A glutamate on a loop of the target, next to an aspartate, is the most distinctive residue of this site, which also takes in neighbouring strands and another loop. The target is a PAS domain-containing protein from Rhodospirillales, and the binder is an antibody Fv. All structures and binding effects here come from computation, with nothing measured in a laboratory.

Target sequence: MVMAALEGIPDEVCTEVSFFCDYWQRLKGEAFLPSCATLDPLDFFVYLSRVFIAEGRTVDDLRIRLAGTTYRELYGFEITAKRIAELIPFEKRQDLLSSYARCLEEKKPVYEVSTMTWRERGSEVTYERILLPFGSAEQGVERILGFAQFYDSDGRKLFS

Starting antibody: VH: QVQLVQSGSELKKPGASVRISCKASGYSFTALRMNWVRQAPGQGLEWMGWIKTDTGEPTYAQAFTGRFVFSLDTSVNTAYLQINSLEAGDTAVYYCARKVNPDRRSLTYWGQGTLVTVSS VL: QSALTQPPSASGSPGQSVTISCTGTSSEIGDDNVVSWYQQHPGSAPKLIIYEDSRRRSGVPDRFSGSKSGNTASLTVSGLQAEDEADYYCSSYLGDNTWVFGGGTKLTVL

The predicted pose of the binder on its target:
Amino acid sequence: MVMAALEGIPDEVCTEVSFFCDYWQRLKGEAFLPSCATLDPLDFFVYLSRVFIAEGRTVDDLRIRLAGTTYRELYGFEITAKRIAELIPFEKRQDLLSSYARCLEEKKPVYEVSTMTWRERGSEVTYERILLPFGSAEQGVERILGFAQFYDSDGRKLFS
Amino acid sequence: QVQLVQSGSELKKPGASVRISCKASGYSFTALRMNWVRQAPGQGLEWMGWIKTDTGEPTYAQAFTGRFVFSLDTSVNTAYLQINSLEAGDTAVYYCARKVNPDRRSLTYWGQGTLVTVSS
Amino acid sequence: QSALTQPPSASGSPGQSVTISCTGTSSEIGDDNVVSWYQQHPGSAPKLIIYEDSRRRSGVPDRFSGSKSGNTASLTVSGLQAEDEADYYCSSYLGDNTWVFGGGTKLTVL
């Protein structure tokens, strides 16, 4: 039996996003947030190339701590240690930073479908992404676990 | 939250044209195709086709390959359905709808519908 | 465009069960085709209630169930309640972002 539906997350997310939603719920249990100590990349190593972990308490402070190899391919450079705000194109900042802000402020998973540029190829890809907050009631959100599924313009899965 | 808000009802005469709008919010407009669905009075739902919101490339179901034109204005996150040379049989409610993501195979989000009435 | 075949109407008394069928050709409803069900109350847009043949959306009571066998999909509504009175449409995904809908079934709660 699947776990209870998460507020604001569509039931029809792809299988991999559903895995991460279930993972987060299991780690959370009865707690306010799953603790950062429970976050172990070995738990999702088969998906690791499409995972990132960000650390910070505000949108402006969010910084990539870990990024799978897919992100290097899409951005054309290693994004580890970069601020999230540096990685988002100026024209998309209002919409995309608001997703990170909601995750930090509301302390809930955030699901989004959007686009990004595959910079080296000069093409747009569509992604569905889940942001999963980790931290404690005392300190709030300290890390965000992100996973994205990518699609070409014909809707075919990429990098999977 | 995802919303699809359609333009208001239309009363037209045969031979005229009408353009229905569907304004999207709560997601990146160019990320997902927009579908159109017709529901004539007393009849079921008919899938009419879709438009790729990144390129503007439309695809029409066979019954809709003539007088029906899909288009976009990405600067205002809006999809359009234009019906030319209106006939009485075009009287229907027209819906815009989209999938939740590219992987799924159901239409999850729907506009409220736009009634077009074609009467002499 | 052809439509999937649904009975035009169905009825039951409160507390009873009703099953609505949705039949297509083997290319419309087969192993590779995904069936969805939509509920539509008067004056409202269709609302997806069942996807992937048998999965309920959140907020849909568990008295709604879907199944598919051969070239027929079925929606069963058990423990009928007055608010279940609506039109019900099946759809099948044909591939390449293409759908076909059923003709609809008006469910009356007596």

Numbering runs sequentially along each chain. Antibody residues are marked heavy or light, and unmarked residues, such as that glutamate, E12, are the target's. Each trial mutates the incumbent, the best design so far, and is compared with it.

What do heavy P102->A, R104->L and Y109->I do to CDR-H3? The proline rests against T126 and Y151, the arginine hydrogen-bonds to the backbone of E12 and V13, and the tyrosine grazes P10.

Result: The trio is predicted to diminish binding greatly. No reliable complex emerges, so the blame cannot be apportioned.

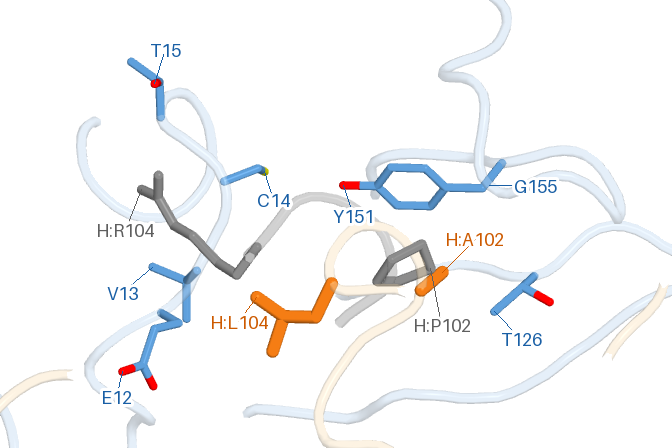
Heavy R104->L and P102->A near E12, V13, T126 and Y151, with old side chains gray, new ones orange and target residues blue. Throughout, dashed lines are the polar contacts of just the one model drawn; only those that persist from model to model count as bonds in the text.

How does heavy D103->E fare? This CDR-H3 aspartate lies against C14 and Y151 and forms a salt bridge with K157.

Result: Predicted binding is essentially unchanged, and the incumbent stays. Glutamate keeps those contacts, but its longer reach brings it near the like charges of E16 and E128.

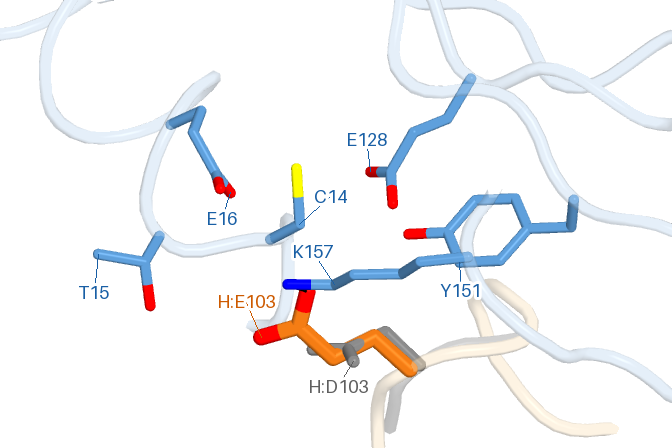
Heavy D103->E with C14, E16, E128, Y151 and K157.

What if heavy D103->I is paired with heavy R33->K? The aspartate bridges to K157, while the CDR-H1 arginine only brushes S153 and D154.

Result: The pair is predicted to leave binding about level and is not kept. The antibody shifts, with isoleucine meeting V113, T126, E128 and Y151 and the lysine making no lasting contact. Heavy R104 gains a salt bridge to E128, perhaps offsetting the lost K157 bridge and CDR-H1 contacts with V113 and S114.

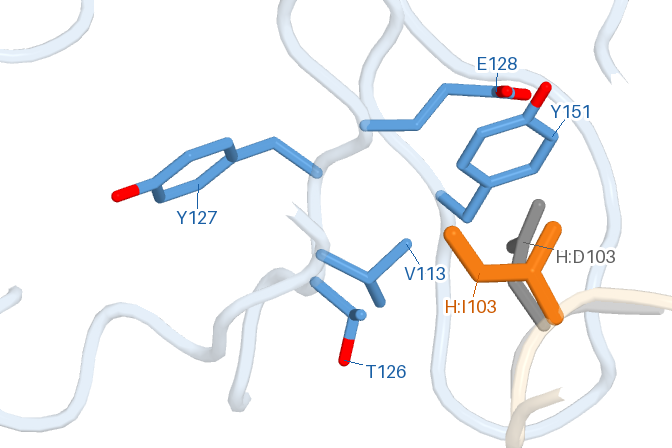
Heavy D103->I beside V113, T126, E128 and Y151, with the old binder laid onto the new pose.

What follows from heavy S28->T, A31->V and K52->D? In CDR-H1, the serine touches S114, and the alanine sits against V113 and S114 while its backbone hydrogen-bonds to T126. The CDR-H2 lysine pairs with D154.

Result: Together they are predicted to diminish binding sharply, leaving no trustworthy pose. Valine may crowd the strand and aspartate may repel D154, but neither is tested alone.

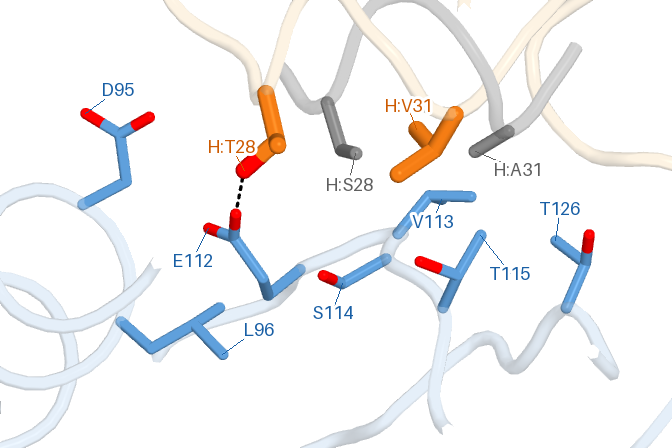
Heavy A31->V and S28->T near V113, S114 and T126.

And heavy L32->V by itself? This CDR-H1 leucine makes a hydrophobic contact with V113.

Result: This single mutation is predicted to diminish binding severely, and the model finds no dependable placement. The shorter, beta-branched valine may fall short of V113 or distort the loop.

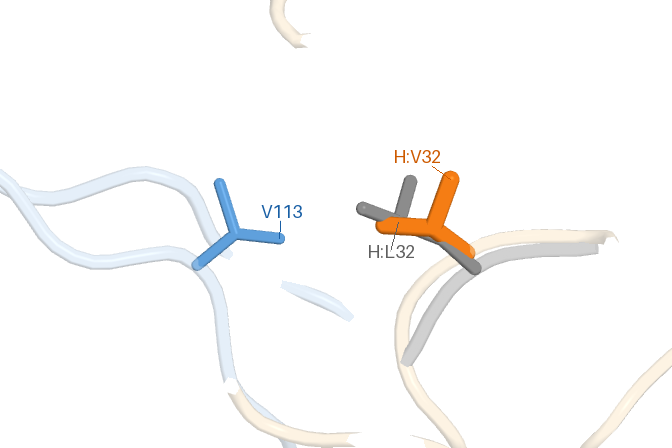
Heavy L32->V and V113, with the variant laid onto the earlier design's pose.

What does light Y51->W bring? This framework tyrosine leans on D11 and E12 and hydrogen-bonds to the D11 backbone.

Result: The mutation is predicted to boost binding, giving a new incumbent. Tryptophan loses the hydrogen bond but still covers both residues, so its broader ring probably fits this loop better.

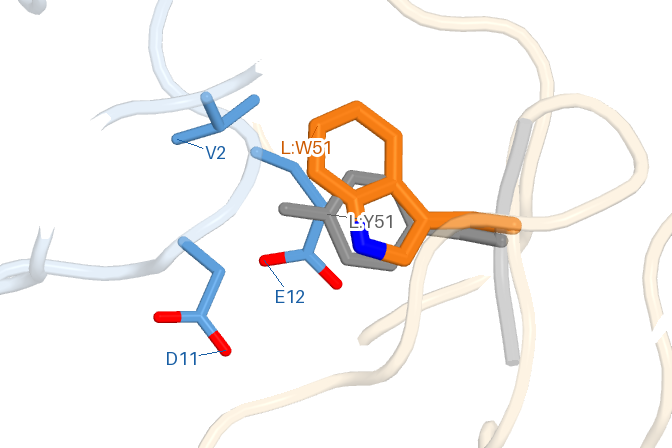
Light Y51->W beside D11 and E12.

How do heavy D103->E, heavy T108->P and light R57->K work together? The aspartate pairs with K157, the CDR-H3 threonine hydrogen-bonds to E12, and the CDR-L2 arginine forms a salt bridge with E12.

Result: The combination is predicted to boost binding and becomes the incumbent. Lysine bridges to both D11 and E12, proline rests on E12, glutamate retains K157, and heavy K52 gains a hydrogen bond to the S153 backbone. Since the glutamate was neutral earlier, the lysine's wider charge pairing or a stiffer CDR-H3 are plausible causes, though neither is isolated.

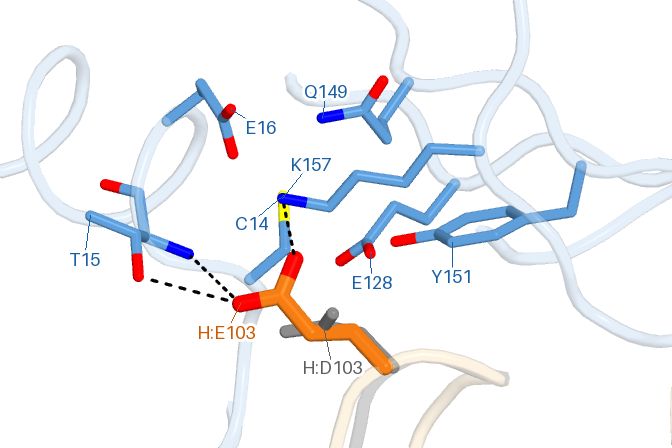
Heavy D103->E with C14, E16, Y151 and K157.

What about heavy T30->Q, N101->G and Y109->T? The threonine and tyrosine just skim T115 and P10, respectively. The CDR-H3 asparagine hydrogen-bonds to Y111, E128 and the E12 backbone.

Result: These mutations are predicted to diminish binding heavily, with no credible pose. Glycine is the leading suspect, since it removes the bonding amide and loosens the loop, but the others may contribute.

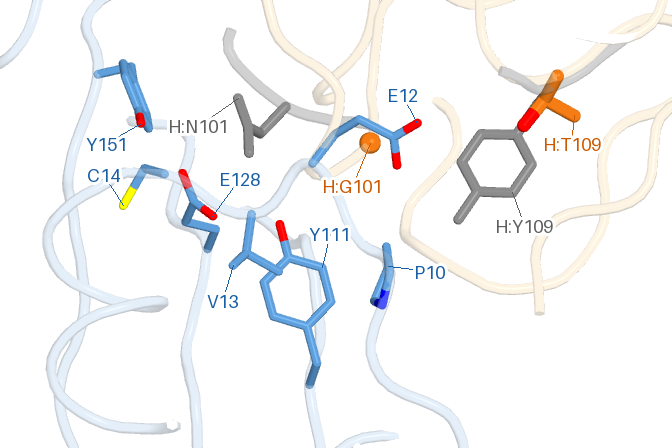
Heavy N101->G and Y109->T near P10, E12, Y111 and E128, with the variant laid onto the earlier design's pose.

What happens with heavy R33->M? The arginine has only glancing contact with S153, D154 and G155.

Result: Methionine is predicted to diminish binding greatly. It holds no contact itself, and heavy K52 loses its bonds to S153 and D154. Because lysine was tolerated in the earlier pair, positive charge here may help hold this acidic loop nearby.

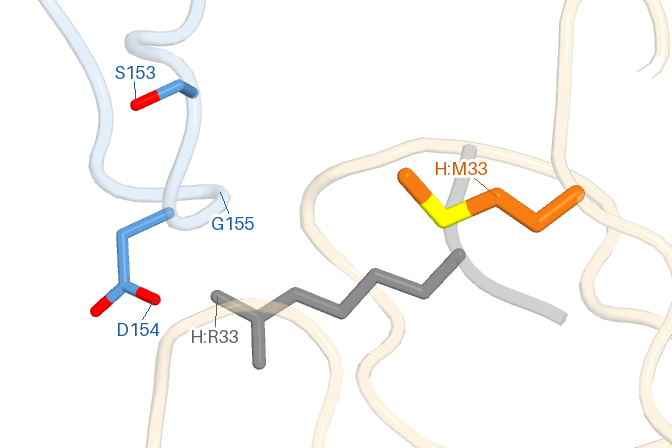
Heavy R33->M near S153, D154 and G155.

Where do heavy K52->R, R104->E and Y109->R lead? The lysine bonds to S153 and D154, the arginine to the backbone of E12 and V13, and the tyrosine grazes P10.

Result: The set is predicted to diminish binding steeply. Heavy R52 hardly reaches its loop, heavy E104 puts negative charge beside E12, and heavy R109 stays peripheral. The lost salt bridge and the new repulsion could both be responsible.

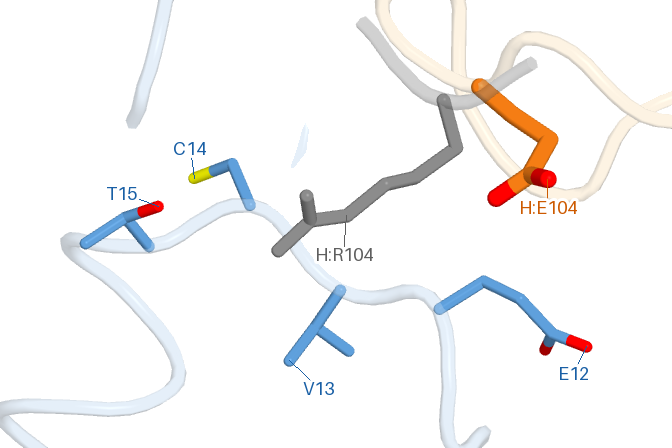
Heavy R104->E beside E12, V13 and C14.

What is the effect of heavy D54->N? This CDR-H2 aspartate lies at the fringe of S153.

Result: Binding is predicted to hold steady, so the incumbent remains. Asparagine makes no persistent contact. Heavy K52 loses its S153 bond while heavy V100 gains contact with Y111, changes that may cancel.

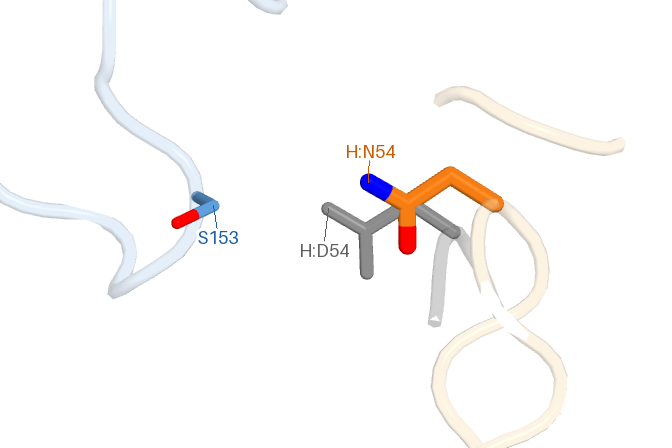
Heavy D54->N near S153.

What comes of heavy M34->I with R104->S? The CDR-H1 methionine stays off the target, whereas the arginine lies along E12 and C14 and bonds to the backbone of E12 and V13.

Result: The pair is predicted to boost binding and takes over as incumbent. Isoleucine also stays off the target, and serine scarcely meets E12, but heavy D54 now hydrogen-bonds to S153 and heavy V100 reaches Y111. The arginine's bonds are evidently dispensable here. The loops may settle better, though neither mutation can claim the credit alone.

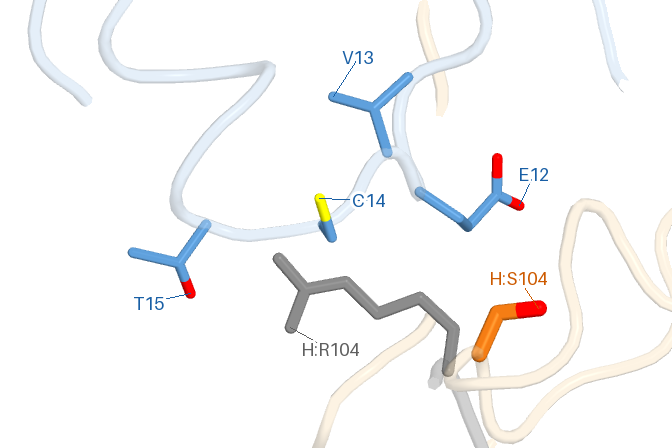
Heavy R104->S with E12, V13 and C14.

How does the interface respond to light K57->T? The lysine forms salt bridges with D11 and E12.

Result: Little change in binding is predicted, and the lysine stays. Threonine only brushes D11, but heavy S106 and the heavy R105 backbone now hydrogen-bond to E12, which probably compensates.

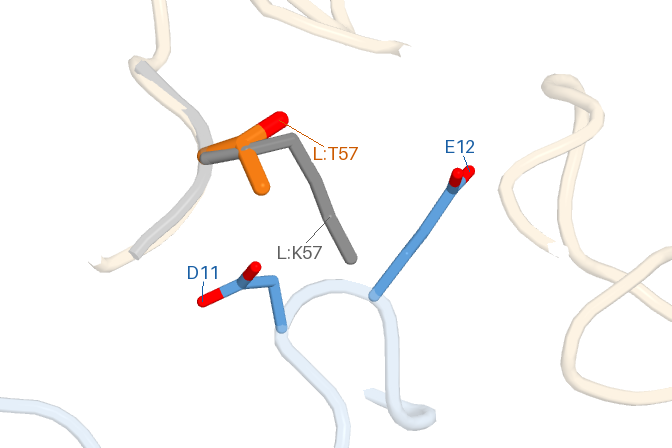
Light K57->T beside D11 and E12.

What does heavy A31->L do? The alanine sits against V113 and S114, with its backbone bonded to T126.

Result: Leucine is predicted to diminish binding substantially. It reaches T115 as well, but the T126 bond goes, as do the contacts of heavy S28 with S114, heavy L32 with V113 and heavy D54 with S153. Its bulk seems to prise CDR-H1 off the strand.

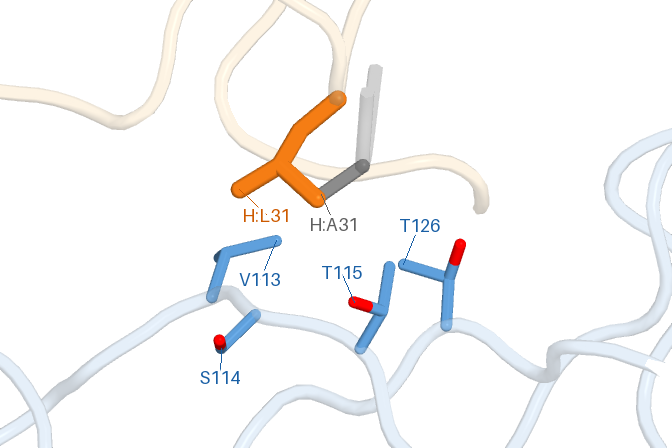
Heavy A31->L against V113, S114, T115 and T126.

And heavy A31->I, E103->D and Y109->D together? The alanine nestles by V113, S114 and T126, the glutamate bonds to Y151 and K157, and the tyrosine skims P10.

Result: This combination is predicted to diminish binding greatly. Heavy D103 keeps K157 but loses the Y151 hydrogen bond, and heavy D109 makes no stable contact. Isoleucine reproduces the losses seen with leucine, so crowding is the likeliest cause.

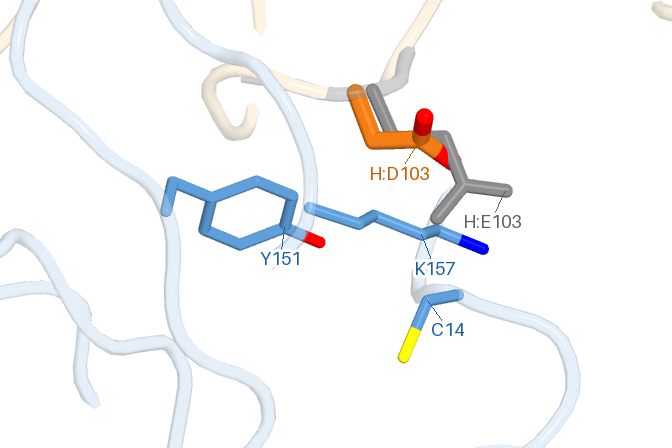
Heavy E103->D with C14, Y151 and K157.

What do heavy S28->T and L32->M offer? The serine touches S114, and the leucine touches V113.

Result: Predicted binding stays much the same, and neither is adopted. Threonine adds a hydrogen bond to S114, while heavy N101 loses its bond to Y111. Methionine keeps the V113 contact, suggesting that a long, unbranched side chain can serve where valine could not.

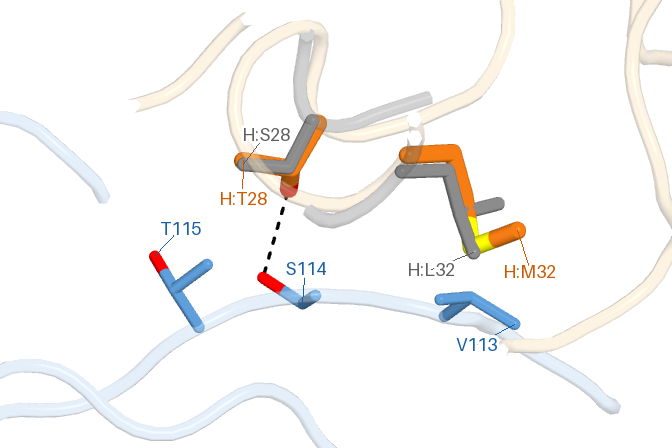
Heavy S28->T and L32->M beside V113 and S114.

The best design overall carries heavy M34->I, D103->E, R104->S and T108->P with light Y51->W and R57->K. It is predicted to bind far better than the start, with a confidently modelled interface.

Final antibody: VH: QVQLVQSGSELKKPGASVRISCKASGYSFTALRINWVRQAPGQGLEWMGWIKTDTGEPTYAQAFTGRFVFSLDTSVNTAYLQINSLEAGDTAVYYCARKVNPESRSLPYWGQGTLVTVSS VL: QSALTQPPSASGSPGQSVTISCTGTSSEIGDDNVVSWYQQHPGSAPKLIIWEDSRRKSGVPDRFSGSKSGNTASLTVSGLQAEDEADYYCSSYLGDNTWVFGGGTKLTVL

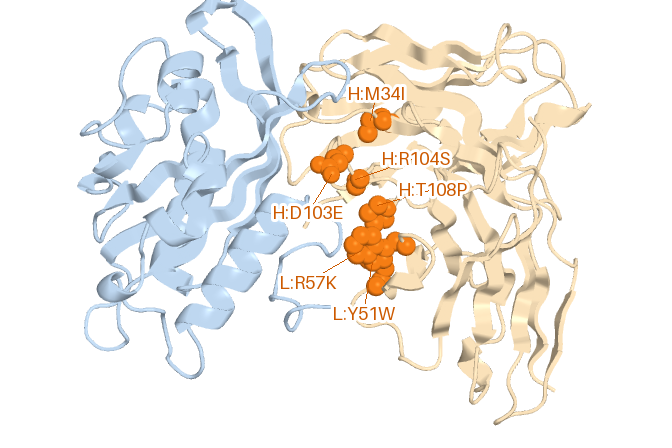
The final complex, with the target pale blue, the binder pale orange and side chains that differ from the start as orange spheres.

So what does this target want? At D11 and E12, the predictions favor a broad aromatic ring at light 51, supported by hydrogen bonds from light S58 and either salt bridges from light K57 or polar contacts from CDR-H3. In that loop they favor keeping heavy N101 bonded to E12, Y111 and E128, and heavy P102 against T126 and Y151, although neither was changed alone. Either acid at heavy 103 can pair with K157, and a small serine is accommodated at heavy 104.

Along V113 and S114, the predictions favor a small alanine at heavy 31 and leucine or methionine at heavy 32. Near D154, they favor lysine at heavy 52 and a positive charge at heavy 33. They argue against bulk at heavy 31, valine at heavy 32 and an uncharged heavy 33, and, less certainly, against acids at heavy 52 or 104 that would face the target's own.